User: A tyrosine flanked by a glutamate and an arginine stands out at a largely helical site on my target, the ANTAR domain-containing protein from Kribbella steppae.

Target: MTVDDHGGSDRQPDDELDHPLVDSRETAALREQATEVLARYHQIELAEAAMLLFVLAEYRDCSVDALAVEVLRKAAARRATPDEPAS

Starting antibody Fv: VH: EVQLVESGGALVQPGRSLRLSCAASGFTFSNSAMHWVRQAPGKGLEWVSGINASGSTTGYADSVKGRFTISRDNAKNSLYLQVNSLRAEDTALYYCVKSRFNDDEDLYRIHILGYWGQGTLVTVSS VL: DIVMTQFPLSLPVTPGEPASISCRSSQSLSPNGKVYFLDWYLQKPGQSPQLLIYLASNRFSGVPDRFSGSGSGTDFTLKISRVEAEDVGVYYCMQSFEGFTFGQGTRLEIK

In silico complex, binder last:
Amino acid sequence: MTVDDHGGSDRQPDDELDHPLVDSRETAALREQATEVLARYHQIELAEAAMLLFVLAEYRDCSVDALAVEVLRKAAARRATPDEPAS
Amino acid sequence: EVQLVESGGALVQPGRSLRLSCAASGFTFSNSAMHWVRQAPGKGLEWVSGINASGSTTGYADSVKGRFTISRDNAKNSLYLQVNSLRAEDTALYYCVKSRFNDDEDLYRIHILGYWGQGTLVTVSS
Amino acid sequence: DIVMTQFPLSLPVTPGEPASISCRSSQSLSPNGKVYFLDWYLQKPGQSPQLLIYLASNRFSGVPDRFSGSGSGTDFTLKISRVEAEDVGVYYCMQSFEGFTFGQGTRLEIK
Repeated sequence: MTVDDHGGSDRQPDDELDHPLVDSRETAALREQATEVLARYHQIELAEAAMLLFVLAEYRDCSVDALAVEVLRKAAARRATPDEPAS
Repeated sequence: EVQLVESGGALVQPGRSLRLSCAASGFTFSNSAMHWVRQAPGKGLEWVSGINASGSTTGYADSVKGRFTISRDNAKNSLYLQVNSLRAEDTALYYCVKSRFNDDEDLYRIHILGYWGQGTLVTVSS
Repeated sequence: DIVMTQFPLSLPVTPGEPASISCRSSQSLSPNGKVYFLDWYLQKPGQSPQLLIYLASNRFSGVPDRFSGSGSGTDFTLKISRVEAEDVGVYYCMQSFEGFTFGQGTRLEIK
């Protein structure tokens, strides 16, 4: 095939390899982890936390996956504080 | 179990002031937005005021702006409503209310009136 | 300001029969047409209000599945599939999209 099927790529043979998304199972795992974080933080059940993840994404006008990453990053930052304030 | 116990309601004359208090327990008070809602005898519900978890953002119904001040003391797990220049139409049972979800100011603010106290009665009568 | 209007204001129901309560807002309660900031409360006689349904259709913890909420845009409905004696009280809708506004209430009574 002489004409590039992918358009815009100098050296790209397959569309799947050029996409920024890597693995739908990886993104699903991120959503599940974020859902668990939300469930613990808000003290709610997983089904409610999953709905809340979508509500937050819609409110923020961003993808659910982008919000899931932010939720996980924030949770990791909370655990990493070496000098906790006095209660 | 979320517990909210209001106090400070009284029978007072018009123009007087009261401070309403709400003692909170059974949850991390400093993570939660809080609200005051009132109900005049035999009438419906009216939202009065709200405050975010840190206390940095407050809101008021038009009917009470300039006369009422919401505040919180996170070290004492307590919510307050200073009610000044009281009028007959302020006569109501005042409820302390906790938001369903914890406040997440970095991501968003969603306020659902999930948990209600038993109320404290303010009666304004000459 | 958003105006919330409930229908009917009084609702007598025979036990075991369904009930339906409507709530209408003066403007859309959604930033995106997908999530609606409309909640339902029940105030039983002599009690504090209790949350039943939030964000139009989500049942709060402990609420029986005979309660359901639906709607979009400006029109919302609370349904009780089979009314029980304990369901007596005043039902309120509330919007939390722009400020906080309750409807007038619907008194549900057993006839």

With each chain numbered sequentially, what does heavy-chain F101L + light-chain V35Y do?

Advisor: It is predicted to be neutral, so the parent, meaning the best design so far, stays. All structures and binding effects here are computed, not measured. In CDR-H3, leucine keeps phenylalanine's contacts with target H42, I44 and L52 but loses E48. The larger light-chain tyrosine reaches target F54 as well as V55 and E58.

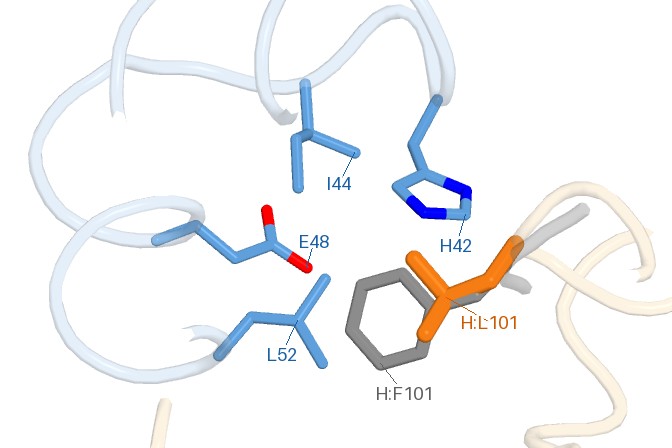
Heavy-chain F101L, with the old side chain gray, the new one orange, and target H42, I44, E48 and L52 blue. In every panel, a dashed line is a polar contact in that particular model; the text follows the consensus of the predictions, so the two can differ.

User: What about heavy-chain N31Y + Y108F?

Advisor: This variant comes out level in the prediction. In CDR-H1, N31 only grazes target Y41, whereas tyrosine rests against Y41 and P85. Without its hydroxyl, the ring at heavy-chain 108 keeps target L56 but leaves Y59.

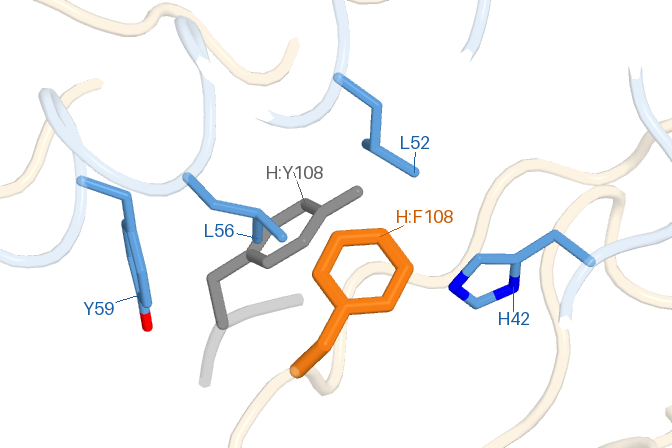
Heavy-chain Y108F beside target H42, L52, L56 and Y59.

User: And heavy-chain L107D?

Advisor: The predicted effect is neutral. Leucine lies against target R60, while aspartate finds no lasting partner. Heavy-chain Y108 also loses target Y59, and light-chain K34 loses its salt bridge to target E58, suggesting that these contacts are dispensable here.

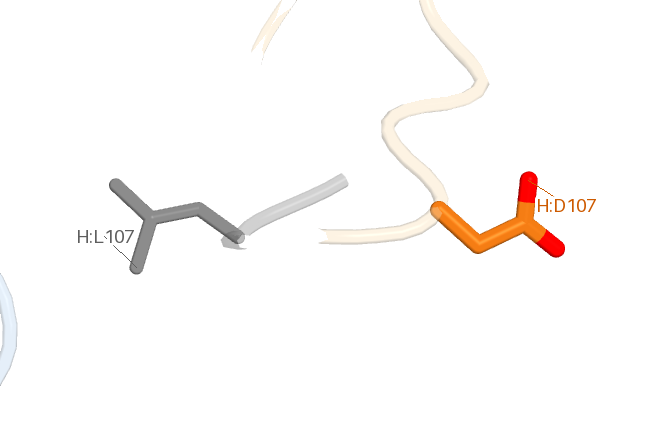
Heavy-chain L107D, with the parent laid onto the new pose.

User: How does heavy-chain F101E fare?

Advisor: It is predicted to be deleterious. Phenylalanine nestles among target H42, I44, E48 and L52, but the variant cannot be placed reliably. A carboxylate probably suits neither the hydrophobic side chains nor the acid in this patch.

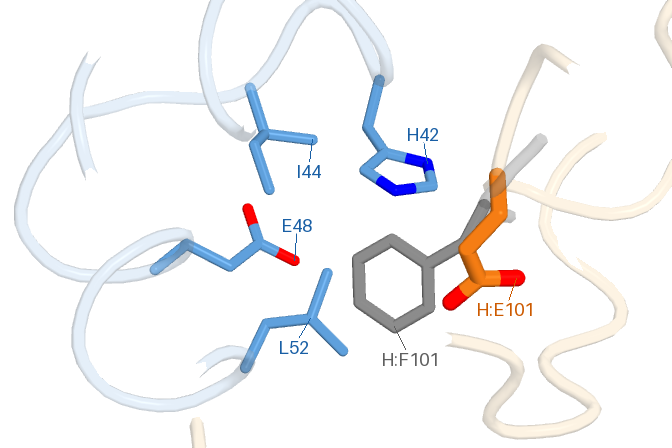
Heavy-chain F101E laid onto the parent's pose, with target H42, I44, E48 and L52.

User: What happens with light-chain N58I?

Advisor: It ties with the parent in the prediction. This CDR-L2 asparagine touches target M51. Isoleucine adds target V55, and heavy-chain R100 picks up target I44, but the extra nonpolar contact brings no evident benefit.

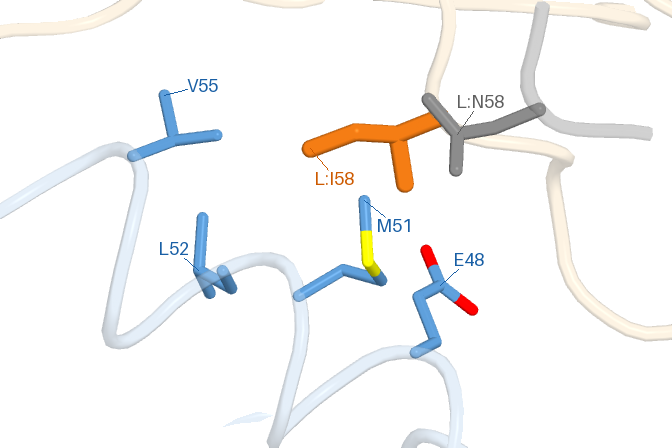
Light-chain N58I near target E48, M51, L52 and V55.

User: And heavy-chain D103N + light-chain L55A?

Advisor: The pair comes out behind in the prediction. In the parent, D103 hydrogen-bonds through its backbone to target Y41, and L55 covers target M51 and V55. The variant's pose is uncertain. Alanine may cover that hydrophobic surface too little, though losing aspartate's charge could also matter.

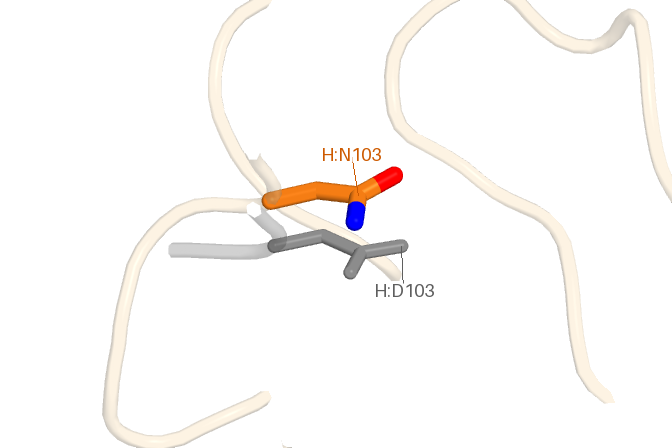
Close-up of heavy-chain D103N.

User: What does light-chain V35Y do alone?

Advisor: It is predicted to be neutral. Like valine, the CDR-L1 tyrosine meets target V55 and E58, and its backbone adds a hydrogen bond to the latter. Heavy-chain I110 also settles against target L56. Light-chain 35 apparently accepts either size.

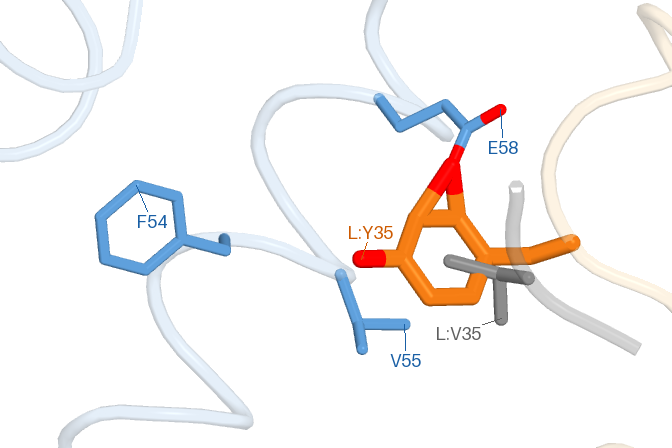
Light-chain V35Y beside target F54, V55 and E58.

User: How about heavy-chain R100F + I110Y?

Advisor: The prediction is essentially unchanged. Position 100 trades a salt bridge with target E48 for packing against I44 and E48. Position 110 goes from brushing target L52, V55 and L56 to leaning on Y59. The pose shifts, adding contacts with target H42 and E48 but pulling heavy-chain F101 off target H42 and I44, so gains and losses may cancel.

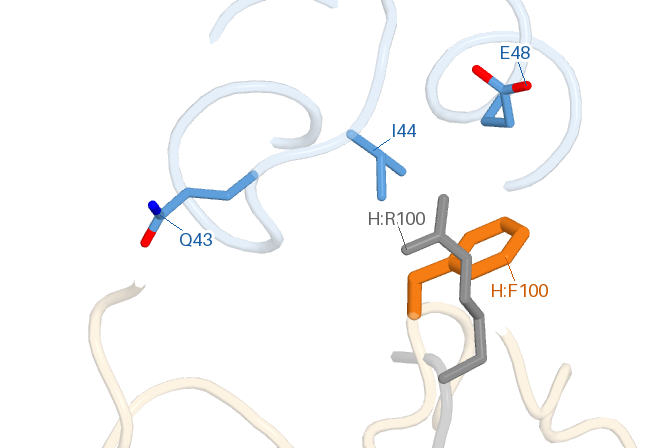
Heavy-chain R100F with target Q43, I44 and E48.

User: And heavy-chain N31D + light-chain L55D?

Advisor: This combination is predicted to be deleterious. N31 only skims target Y41, whereas L55 sits on target M51 and V55, and the variant has no dependable pose. Charge against that nonpolar patch is a plausible cause. Both variants replacing L55 fall behind, but neither isolates it.

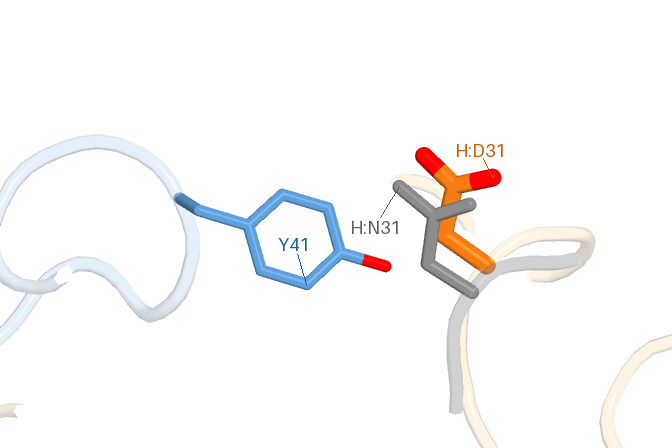
Heavy-chain N31D laid onto the parent's pose, near target Y41.

User: What about heavy-chain S54D + Y108D?

Advisor: It comes out far ahead in the prediction and becomes the parent. Position 54, in CDR-H2, has no stable target contact before or after. Y108 lies against target L56 and Y59, while D108 touches Y59 and hydrogen-bonds to it.

The pose shifts too. Heavy-chain D104 gains packing and a hydrogen bond with target H42, and heavy-chain D106 forms a salt bridge with target R60. Light-chain K34 loses its bridge to target E58, and light-chain V35 leaves target V55. A smaller residue at 108 may let the acidic loop seat better, although this variant cannot separate the edits.

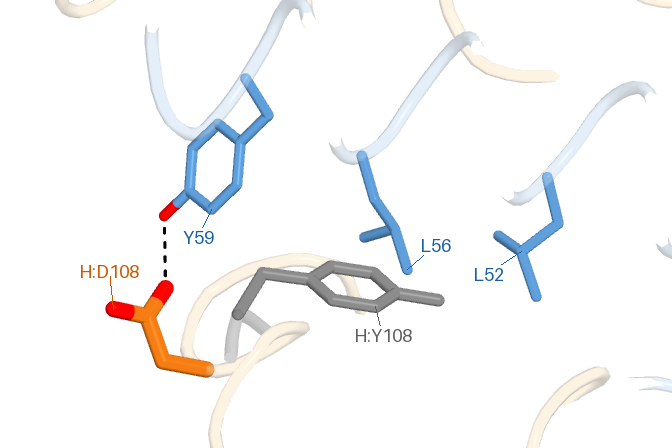
Heavy-chain Y108D beside target L52, L56 and Y59.

User: How does heavy-chain N102G + light-chain N58T compare?

Advisor: It falls behind the new parent in the prediction. Glycine keeps the backbone hydrogen bond to target H42, but loses asparagine's bond to the target Y41 backbone and its packing against both residues. Heavy-chain D104 also loses its bond to H42. Threonine retains the contact with target M51, so N102G is the likelier cause.

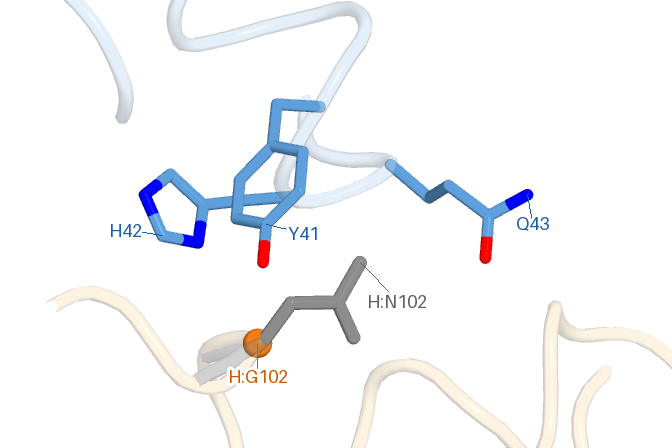
Heavy-chain N102G with target Y41, H42 and Q43.

User: And heavy-chain N31H + R109K?

Advisor: The pair is predicted to be beneficial and is carried forward. Neither residue at 31 holds a target contact, and lysine, like arginine, just brushes target Y59. The contacts do not explain the gain.

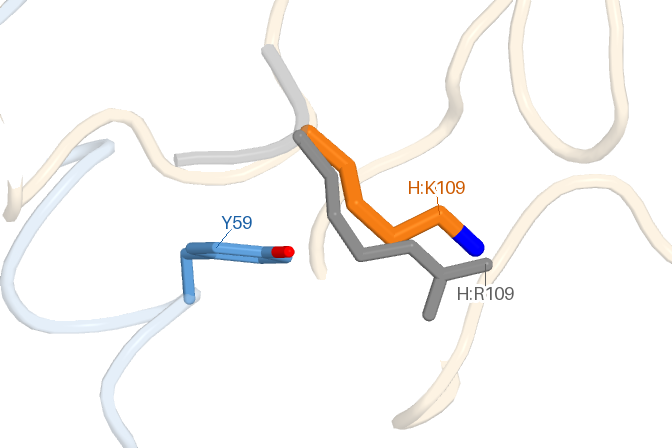
Heavy-chain R109K near target Y59.

User: What does heavy-chain R100L do?

Advisor: It comes out ahead in the prediction and becomes the parent. The salt bridge to target E48 gives way to glancing contact with H42, I44 and E48. Heavy-chain T28 gains a backbone hydrogen bond to target Q43, heavy-chain D104 meets target Y41, and light-chain F60 meets target E48, while some packing around target Y59 is lost. Leucine may help indirectly, by letting other residues settle closer.

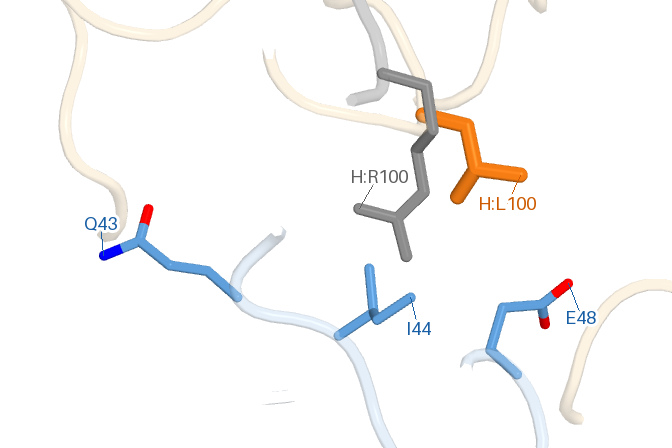
Heavy-chain R100L beside target Q43, I44 and E48.

User: And heavy-chain D108N?

Advisor: It is predicted to be strongly deleterious. Aspartate hydrogen-bonds to target Y59, whereas asparagine holds no steady contact. Heavy-chain D104 and I110 lose their packing against target H42 and Y59 respectively, though light-chain P31 regains Y59. Since asparagine is about the same size, the carboxylate itself seems important in this pose, perhaps as a better hydrogen-bond acceptor.

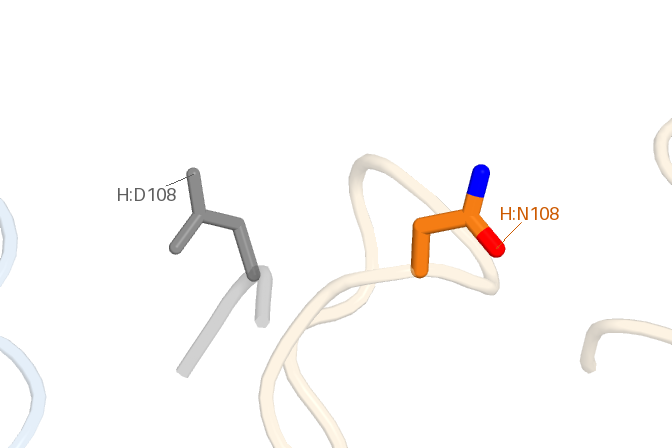
Heavy-chain D108N, with the parent laid onto the new pose.

User: How about heavy-chain F101Y?

Advisor: The prediction puts it behind the parent. The ring keeps target H42 and L52 but exchanges I44 for L56. As the pose shifts, heavy-chain F27 and H31 gain contacts, but heavy-chain T28 and N102 lose hydrogen bonds to target Q43 and Y41 respectively. The added hydroxyl probably fits this mostly nonpolar patch poorly.

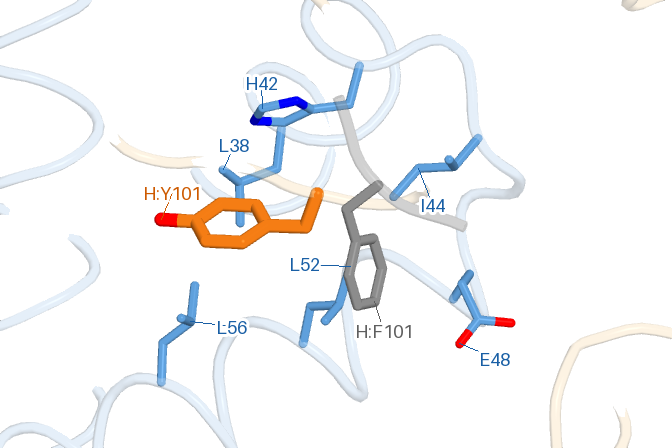
Heavy-chain F101Y among target L38, H42, I44, E48, L52 and L56.

User: Which design is best overall, and what does this target want?

Advisor: The best carries heavy-chain N31H + S54D + R100L + Y108D + R109K. It is far ahead of the start in the prediction, with a confidently modelled interface.

Final design: VH: EVQLVESGGALVQPGRSLRLSCAASGFTFSHSAMHWVRQAPGKGLEWVSGINADGSTTGYADSVKGRFTISRDNAKNSLYLQVNSLRAEDTALYYCVKSLFNDDEDLDKIHILGYWGQGTLVTVSS VL: DIVMTQFPLSLPVTPGEPASISCRSSQSLSPNGKVYFLDWYLQKPGQSPQLLIYLASNRFSGVPDRFSGSGSGTDFTLKISRVEAEDVGVYYCMQSFEGFTFGQGTRLEIK

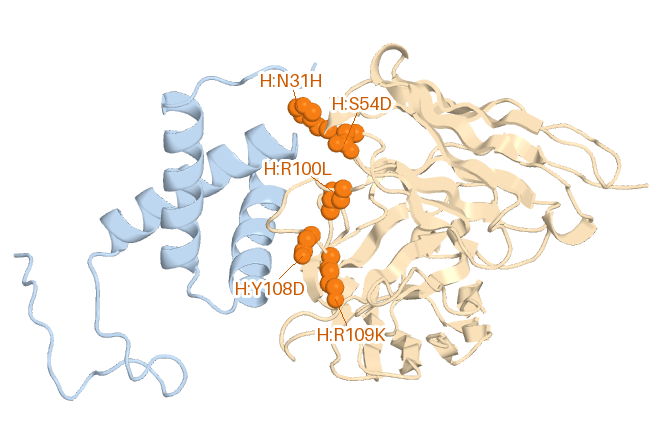
The final complex, with the target pale blue, the binder pale orange and the side chains that differ from the start as orange spheres.

The predictions favor a CDR-H3 that combines a nonpolar anchor with well-placed acids. Heavy-chain F101 lies against target H42, I44 and L52, and leucine is tolerated there in an early paired edit. Heavy-chain N102 and D104 engage target Y41 and H42, heavy-chain D106 bridges target R60 and K74, and heavy-chain D108 hydrogen-bonds to target Y59. At heavy-chain 100, leucine is preferred to arginine despite the lost salt bridge. Light-chain Y54 and L55 cover target E48, M51 and V55, and L55 is probably best kept large and hydrophobic.

The predictions argue against glutamate or tyrosine at heavy-chain 101 and asparagine at 108. With less certainty, because those edits come in pairs, they also disfavor glycine at heavy-chain 102 and alanine or aspartate at light-chain 55.